# Mutations at the interface between a nanobody and a bacterial ABM domain-containing protein

The target is an ABM domain-containing protein from bacteria.

Target sequence: MDHVLIIHSVRDYAAWKQVFDEAAALRRRAGELSYQLLRDEHDANRVVHFSRWTSLAEARAFFESPGLEEIRRRAGVEAPEFNYLHGLEQGTL

Starting nanobody, numbered sequentially along the chain: QLQLVESGGGLVQAGGSMRLSCAASRNIADYDVGWHRQAPGKQRELVAKILFILKDYADSVKGRFTISRDNTKNTVYLQMNSLKVEDTAVYYCAAYTFDGTAEYWGQGTQVTVSS

A model of the two together, with the target as the first chain:
């Protein structure tokens, strides 16, 4: 399973979260299958978006599109880090 | 094919208010939708745009104009308050796909502000 790990700061979590939620259908159509939204223990505005995708090629095309760059800027995202990951193993202990 | 139809234009006194509507023929919830205007002899300019909760305005209309949307009606609105003679123009609704690959335009609606 292919995954994307995005780490970024947001100027206003509540405002960013509304955009994130409204874009859910757009992400689903682009190939996002599921996600976890996580936050840094000490910085409430440092947000982690860990998602499973149909393919890394589709994920890259989506997240690196000029349209999404503009949405991130308008939503107050800062210093985004994108990590495109192939799955090795998933387990339960 | 996306169709956009503007309505609500007309004649209004300076200082007055008017609301424009842009009705879409199908769901536009994930389109970047905007109002542009063109005064006689001038280039068309962006007035306001909305994508999700994100709103942007031209400096000349900030504080006076408000863009909003009702996704249940596939409609985007422009509320124009404290109108000035300088706001006189044909107002066009435009919708852009998220990725910028397509754009759609309405036919426009005339707004005339008299002193």
């Amino acid at each position: 399973m292919d995954h994307v790990l995005i780490i970024h700061s947001v100027r206003d979590y509540a405002a960013w979260k509304q955009v994130f939620d409204e874009a859910a259908a757009l992400r689903r159509r682009a190939g996002e299958l599921s996600y976890q939204l996580l936050r840094d223990e000490h910085d409430a505005n440092r947000v982690v978006h860990f998602s499973r995708w149909t393919s890394l090629a589709e994920a890259r095309a989506f997240f690196e599109s000029p349209g999404l760059e503009e949405i991130r800027r308008r939503a107050g995202v800062e210093a985004p880090e994108f990590n495109y990951l192939h799955g090795l193993e998933q387990g339960t202990l | 094919q996306l169709q956009l139809v503007e309505s609500g234009g007309g004649l209004v006194q300076a200082g007055g208010s008017m609301r424009l509507s842009c009705a879409a023929s199908r769901n536009i919830a994930d389109y970047d939708v905007g109002w542009h205007r063109q005064a006689p002899g001038k280039q068309r300019e962006l007035v306001a745009k909305i994508l999700f909760i994100l709103k942007d305005y031209a400096d000349s209309v900030k504080g006076r104009f408000t863009i909003s949307r009702d996704n249940t009606k596939n409609t985007v609105y422009l509320q124009m308050n404290s109108l000035k003679v300088e706001d006189t123009a044909v107002y066009y609704c435009a919708a852009y796909t998220f990725d910028g690959t397509a754009e759609y335009w309405g036919q426009g609606t005339q707004v005339t502000v008299s002193s």

All structures and changes in binding described here come from computation, not from experiment.

## CDR2 and the interface salt bridges

The first mutant carries I53→S in CDR2 of the binder, where isoleucine rests against target Q18 and V19 and its backbone hydrogen-bonds to target E22. Predicted binding is greatly improved, and this mutant becomes the template for subsequent mutations. Serine gives up V19 but keeps the other contacts and adds a side-chain hydrogen bond to E22. A small hydroxyl-bearing residue probably suits this spot beside a carboxylate better than a branched hydrocarbon does.

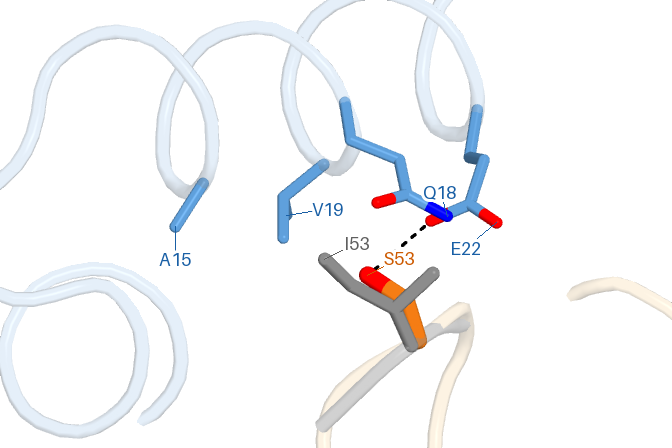
I53→S is shown with target A15, Q18, V19 and E22, with the old side chain gray, the new one orange and target residues blue. Here and below, any dashes link polar atoms that lie close in one sampled model; some don't hold up in repeat predictions, and the text doesn't count them.

In CDR1, D30→G removes an aspartate that forms a salt bridge with target R29. The modelled interaction gets weaker, so D30 stays. Glycine makes no consistent contact with the target, and although binder F52 now reaches target L26, this apparently does not make up for the lost charge pair. Glycine may also loosen the loop.

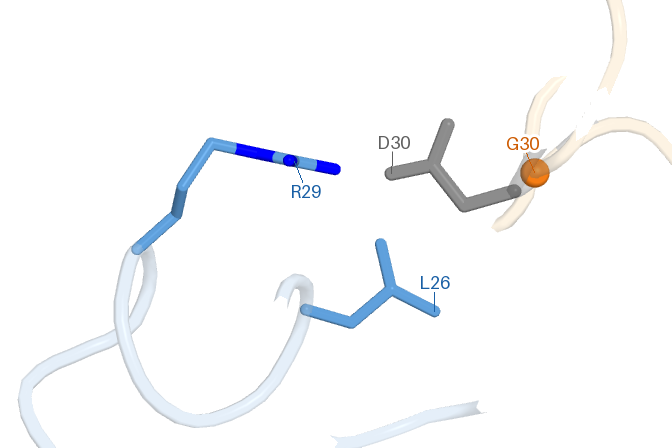
D30→G is shown with target L26 and R29.

S53→Y puts a large aromatic residue in place of the serine that touches target Q18 and hydrogen-bonds to E22. Predicted affinity is much lower. Tyrosine lies against both residues and preserves the backbone hydrogen bond, but the side-chain bond is gone. Its hydroxyl presumably sits too far from the backbone to stand in for that of serine.

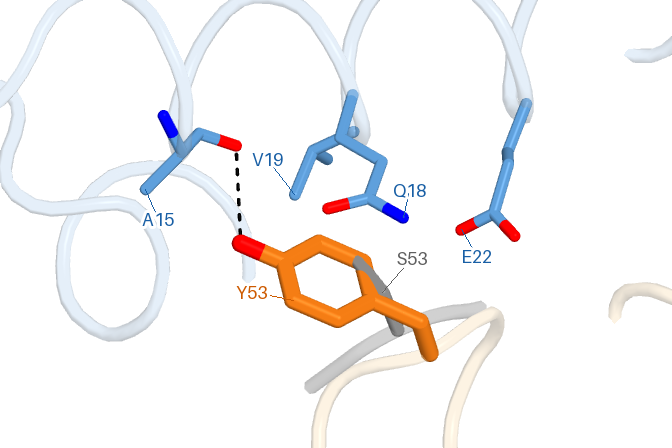
S53→Y appears beside target A15, Q18, V19 and E22.

The CDR2 mutation D56→T neutralizes a residue that is salt-bridged to target R74. Predicted binding is essentially unchanged, and the template keeps D56. Threonine only grazes the arginine, which suggests that this bridge is dispensable, perhaps because binder D32 also pairs with R74.

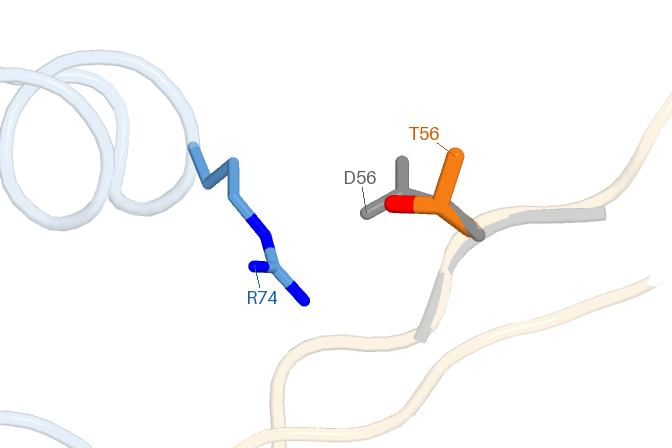
D56→T is drawn with target R74.

## The nonpolar face of CDR2 and its polar surroundings

L54→F enlarges a CDR2 residue that contacts target V19, I71, R74 and A75 and hydrogen-bonds to R74 through its backbone. Predicted affinity stays about the same, and leucine is retained. Phenylalanine meets the same residues without the hydrogen bond. Elsewhere, binder F52 gains contact with target I71 and binder K49 no longer sits close to R74, while binder D32 loses its salt bridge and S53 its contact with target Q18. The site seems to accept a larger hydrophobic group, with gains and losses roughly cancelling.

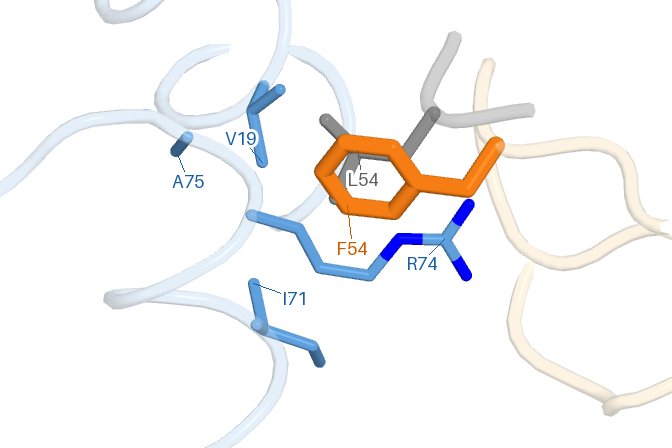
L54→F is shown among target V19, I71, R74 and A75.

Also in CDR2, F52→N replaces a ring that lies against E22 and A23 on a target helix. The mutant is expected to be a far weaker binder and is set aside. It cannot be placed reliably on the target, so its contacts are unknown. A small polar amide is probably a poor substitute for the broad nonpolar surface of the ring.

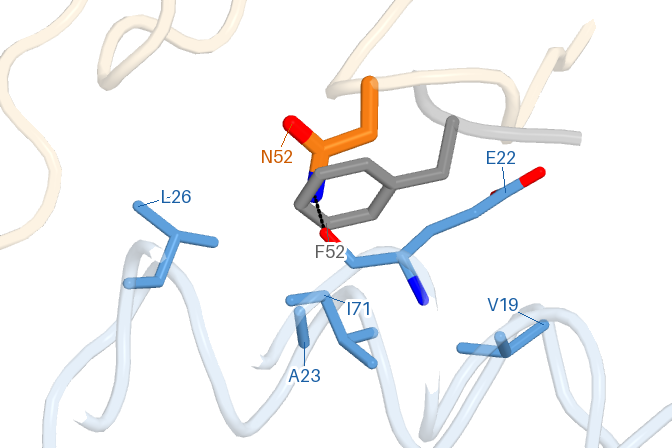
F52→N is shown with target V19, E22, A23, L26 and I71.

D32→E lengthens the CDR1 acid that pairs with target R74. The modelled interaction is about as strong as before, and D32 remains in the template. Glutamate keeps the salt bridge, although the backbone of binder L54 loses its hydrogen bond to the same arginine. The long, flexible arginine can apparently accommodate either acid.

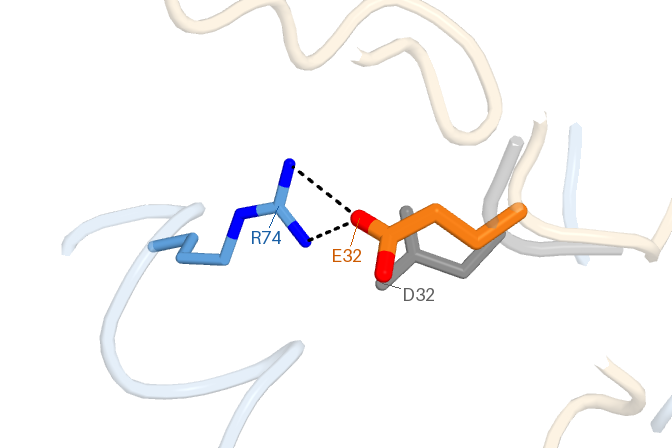
D32→E appears next to target R74.

S53→K introduces a positive charge where serine contacts target Q18 and bonds to E22 through both backbone and side chain. The mutation is predicted to impair binding severely. Lysine lies along E22 and keeps the backbone bond, but forms no salt bridge and loses both the Q18 contact and the side-chain hydrogen bond. An opposite charge nearby seems to be no replacement for a short, well-placed donor.

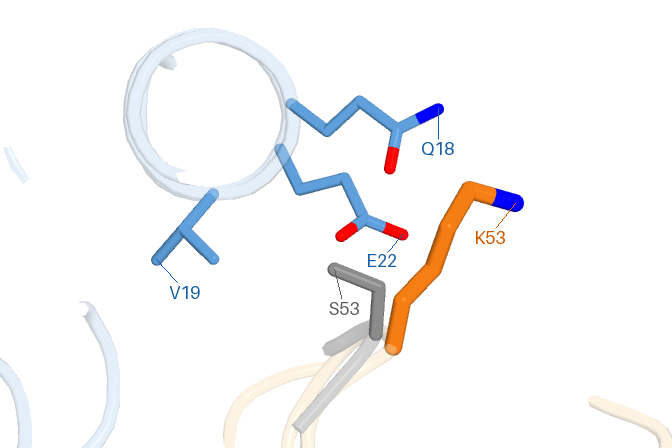
S53→K is drawn with target Q18, V19 and E22.

With L54→H, an imidazole replaces the leucine lodged among target V19, I71, R74 and A75. Predicted binding is sharply reduced, and the model yields no dependable arrangement of the complex. Since phenylalanine is tolerated here, the likely difficulty is the polarity of histidine against a largely nonpolar patch, more than its ring shape.

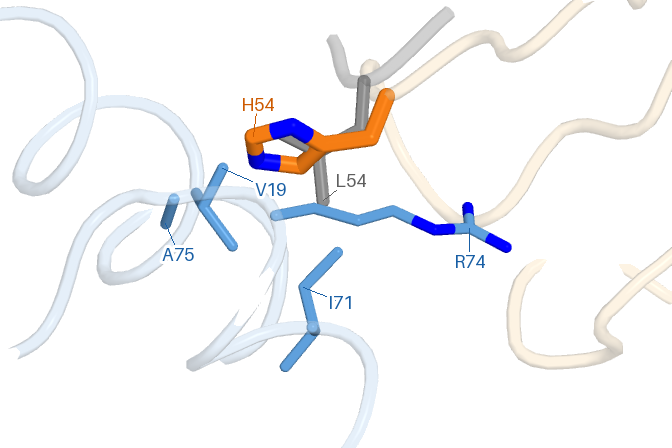
L54→H is shown with target V19, I71, R74 and A75.

K49→Q removes a positive charge in CDR2 that sits close to the likewise positive target R74. The modelled interaction gets much weaker, and the binding orientation becomes uncertain. Relieving a repulsion would ordinarily be expected to help, so the contacts do not explain this result. One possibility is that lysine helps organize binder D32 and D56, the acids that engage the same arginine.

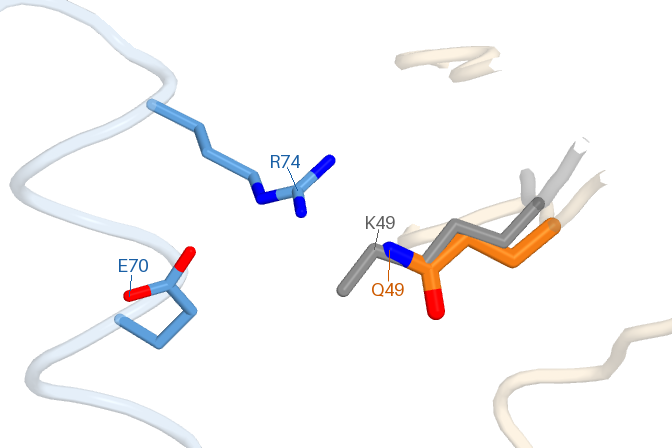
K49→Q appears with target E70 and R74.

F52→V exchanges the ring covering target E22 and A23 for a small branched hydrocarbon. Predicted affinity is far lower, and no trustworthy model of the complex emerges. Taken with the asparagine mutant, this suggests that nonpolar character alone is insufficient at position 52 and that the size or flatness of the ring matters.

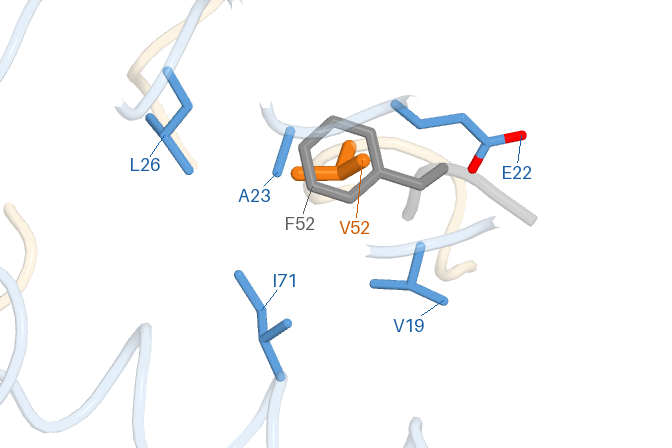
F52→V is drawn with target V19, E22, A23, L26 and I71.

L54→Q places an amide where leucine touches target V19, I71, R74 and A75. This mutant is expected to be a much weaker binder than the template. Its position on the target is unresolved, as with histidine. Glutamine is not much different from leucine in size, which points again to the cost of taking a polar group out of water and setting it against hydrocarbon.

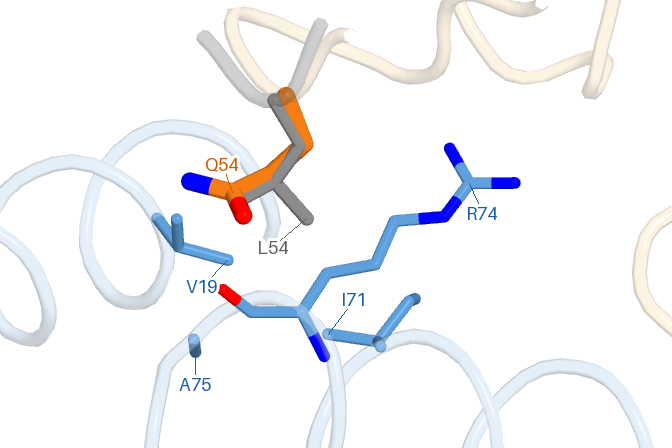
L54→Q is shown beside target V19, I71, R74 and A75.

## CDR3 and CDR2 against the target helices

In CDR3, F98→I alters a residue that spans target L26, F62, G67, L68 and I71. Predicted binding is effectively unchanged, and the mutation is not carried forward. Isoleucine still contacts L26, G67 and I71, loses F62 and L68, and gains a hydrogen bond between its backbone and that of G67. The new bond may offset the smaller nonpolar footprint.

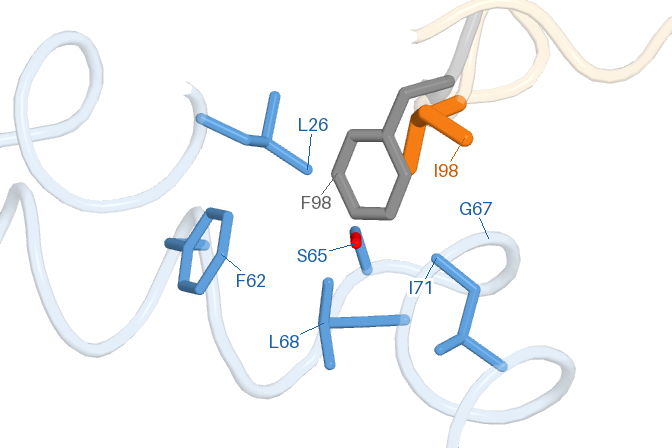
F98→I is shown with target L26, F62, S65, G67, L68 and I71.

S53→G strips the side chain from the serine that touches target Q18 and hydrogen-bonds to E22. Predicted affinity is lower, so serine stays. Glycine only brushes E22, and the nanobody shifts on the target. Binder Y31 now meets target R29 and binder F52 reaches target L26 and F62, while binder D30 and D32 lose their salt bridges and K49 leaves the vicinity of target R74. The hydrogen bonds of serine therefore appear to help hold the wider interface in register.

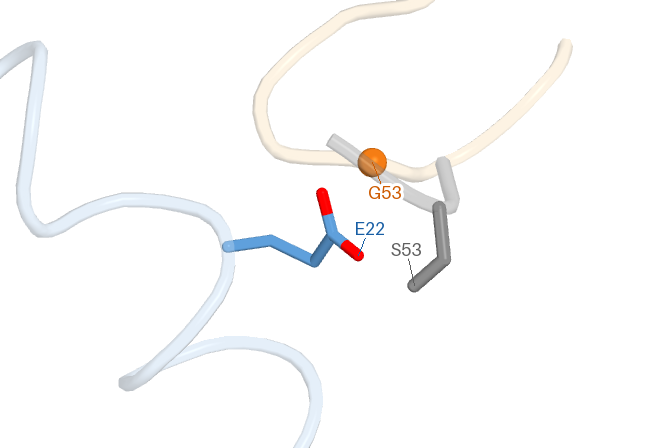
S53→G is shown with target E22, with the old binder superimposed on the new pose.

F98→W sets a larger ring system where phenylalanine contacts target L26, F62, G67, L68 and I71. The mutation is predicted to improve binding, and the mutant, carrying both S53 and W98, becomes the template. Tryptophan keeps all of these contacts and extends to S65 in a target loop. It probably covers this mostly hydrophobic surface more fully, whereas isoleucine trades some contacts for another.

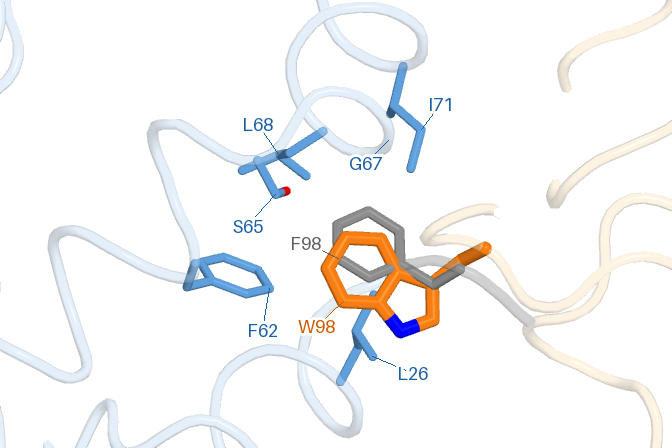
F98→W is drawn with target L26, F62, S65, G67, L68 and I71.

L54→T shortens the leucine that, in this template, rests on target V19, R74 and A75. The modelled interaction gets weaker, and L54 is kept. Threonine touches the same residues and hydrogen-bonds to R74 through both backbone and side chain, while binder F52 gains contact with target V19. The added bonds apparently do not repay the loss of nonpolar bulk, in line with the other polar residues tried here.

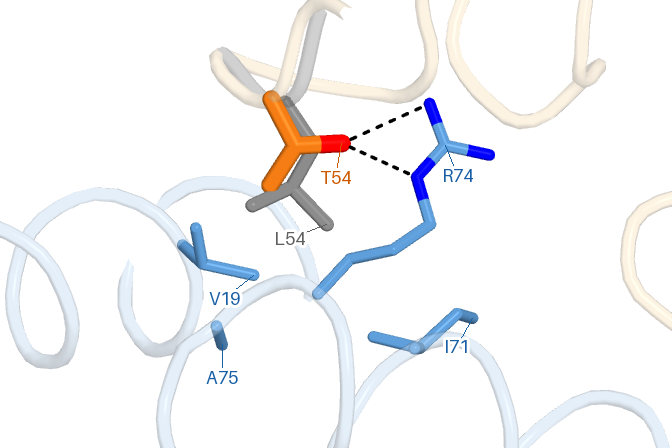
L54→T appears with target V19, I71, R74 and A75.

F52→D substitutes a carboxylate for the ring that sits on target E22 and A23. Predicted binding is greatly reduced, and the mutant has no well-defined placement. Loss of the ring is the likely main cause, as for asparagine and valine, and a negative charge beside E22 may add repulsion.

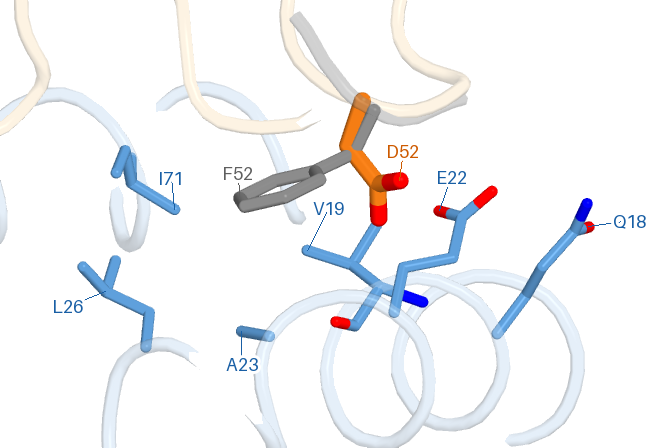
F52→D is shown with target Q18, V19, E22, A23, L26 and I71, with the mutant superimposed on the pose of the earlier design.

F52→I offers the same target residues, E22 and A23, an aliphatic side chain larger than valine. Predicted affinity is much lower, and the complex is too uncertain for contacts to be assigned. Even a sizeable hydrophobic residue does not stand in for phenylalanine, which supports the inference that a flat ring fits this part of the helix.

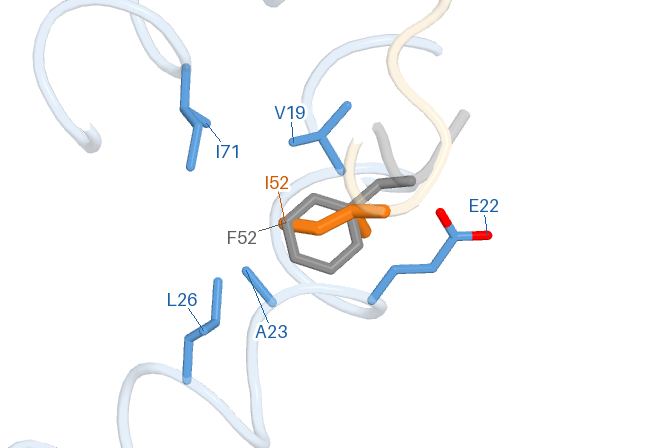
F52→I is shown beside target V19, E22, A23, L26 and I71.

D56→I replaces the aspartate paired with target R74 by a nonpolar residue. The modelled interaction is about equal in strength, and the template is left as it is. Isoleucine lies against the arginine instead of forming a salt bridge. As with threonine, the charge at this position seems to matter little.

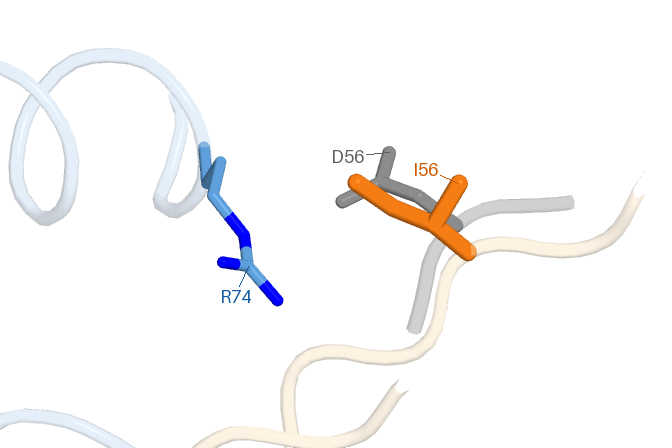
D56→I is drawn with target R74.

## The interface as a whole

The best design of the series combines I53→S and F98→W. It is expected to be a much stronger binder than the starting nanobody, although its interface is predicted with only moderate confidence.

Final nanobody: QLQLVESGGGLVQAGGSMRLSCAASRNIADYDVGWHRQAPGKQRELVAKILFSLKDYADSVKGRFTISRDNTKNTVYLQMNSLKVEDTAVYYCAAYTWDGTAEYWGQGTQVTVSS

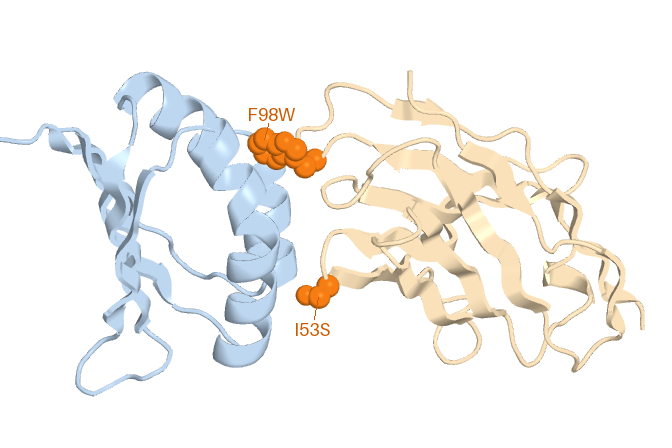
The final complex is shown with the target in pale blue, the binder in pale orange and the side chains that differ from the start as orange spheres.

The predictions favor a binder that covers the helical face of the target with hydrophobic side chains at positions 52, 54 and 98. Position 52, over target E22 and A23, accepts none of the polar, acidic or aliphatic replacements tried for phenylalanine. Position 54 takes leucine or phenylalanine against target V19, R74 and A75. At position 98, tryptophan is preferred on the patch formed by target L26, F62, S65, G67, L68 and I71. Binder L51 also touches I71, but its contribution is untested.

Among the polar contacts, the predictions favor serine at position 53, hydrogen-bonded to target E22, and aspartate at position 30, paired with target R29. Around target R74, binder position 32 takes either acid and position 56 can do without its charge, but K49 is best kept despite the apparent repulsion. The changes to avoid, by these predictions, are removing the ring at 52, placing a bulky residue or glycine at 53, making 54 polar, and exchanging D30 for glycine or K49 for glutamine.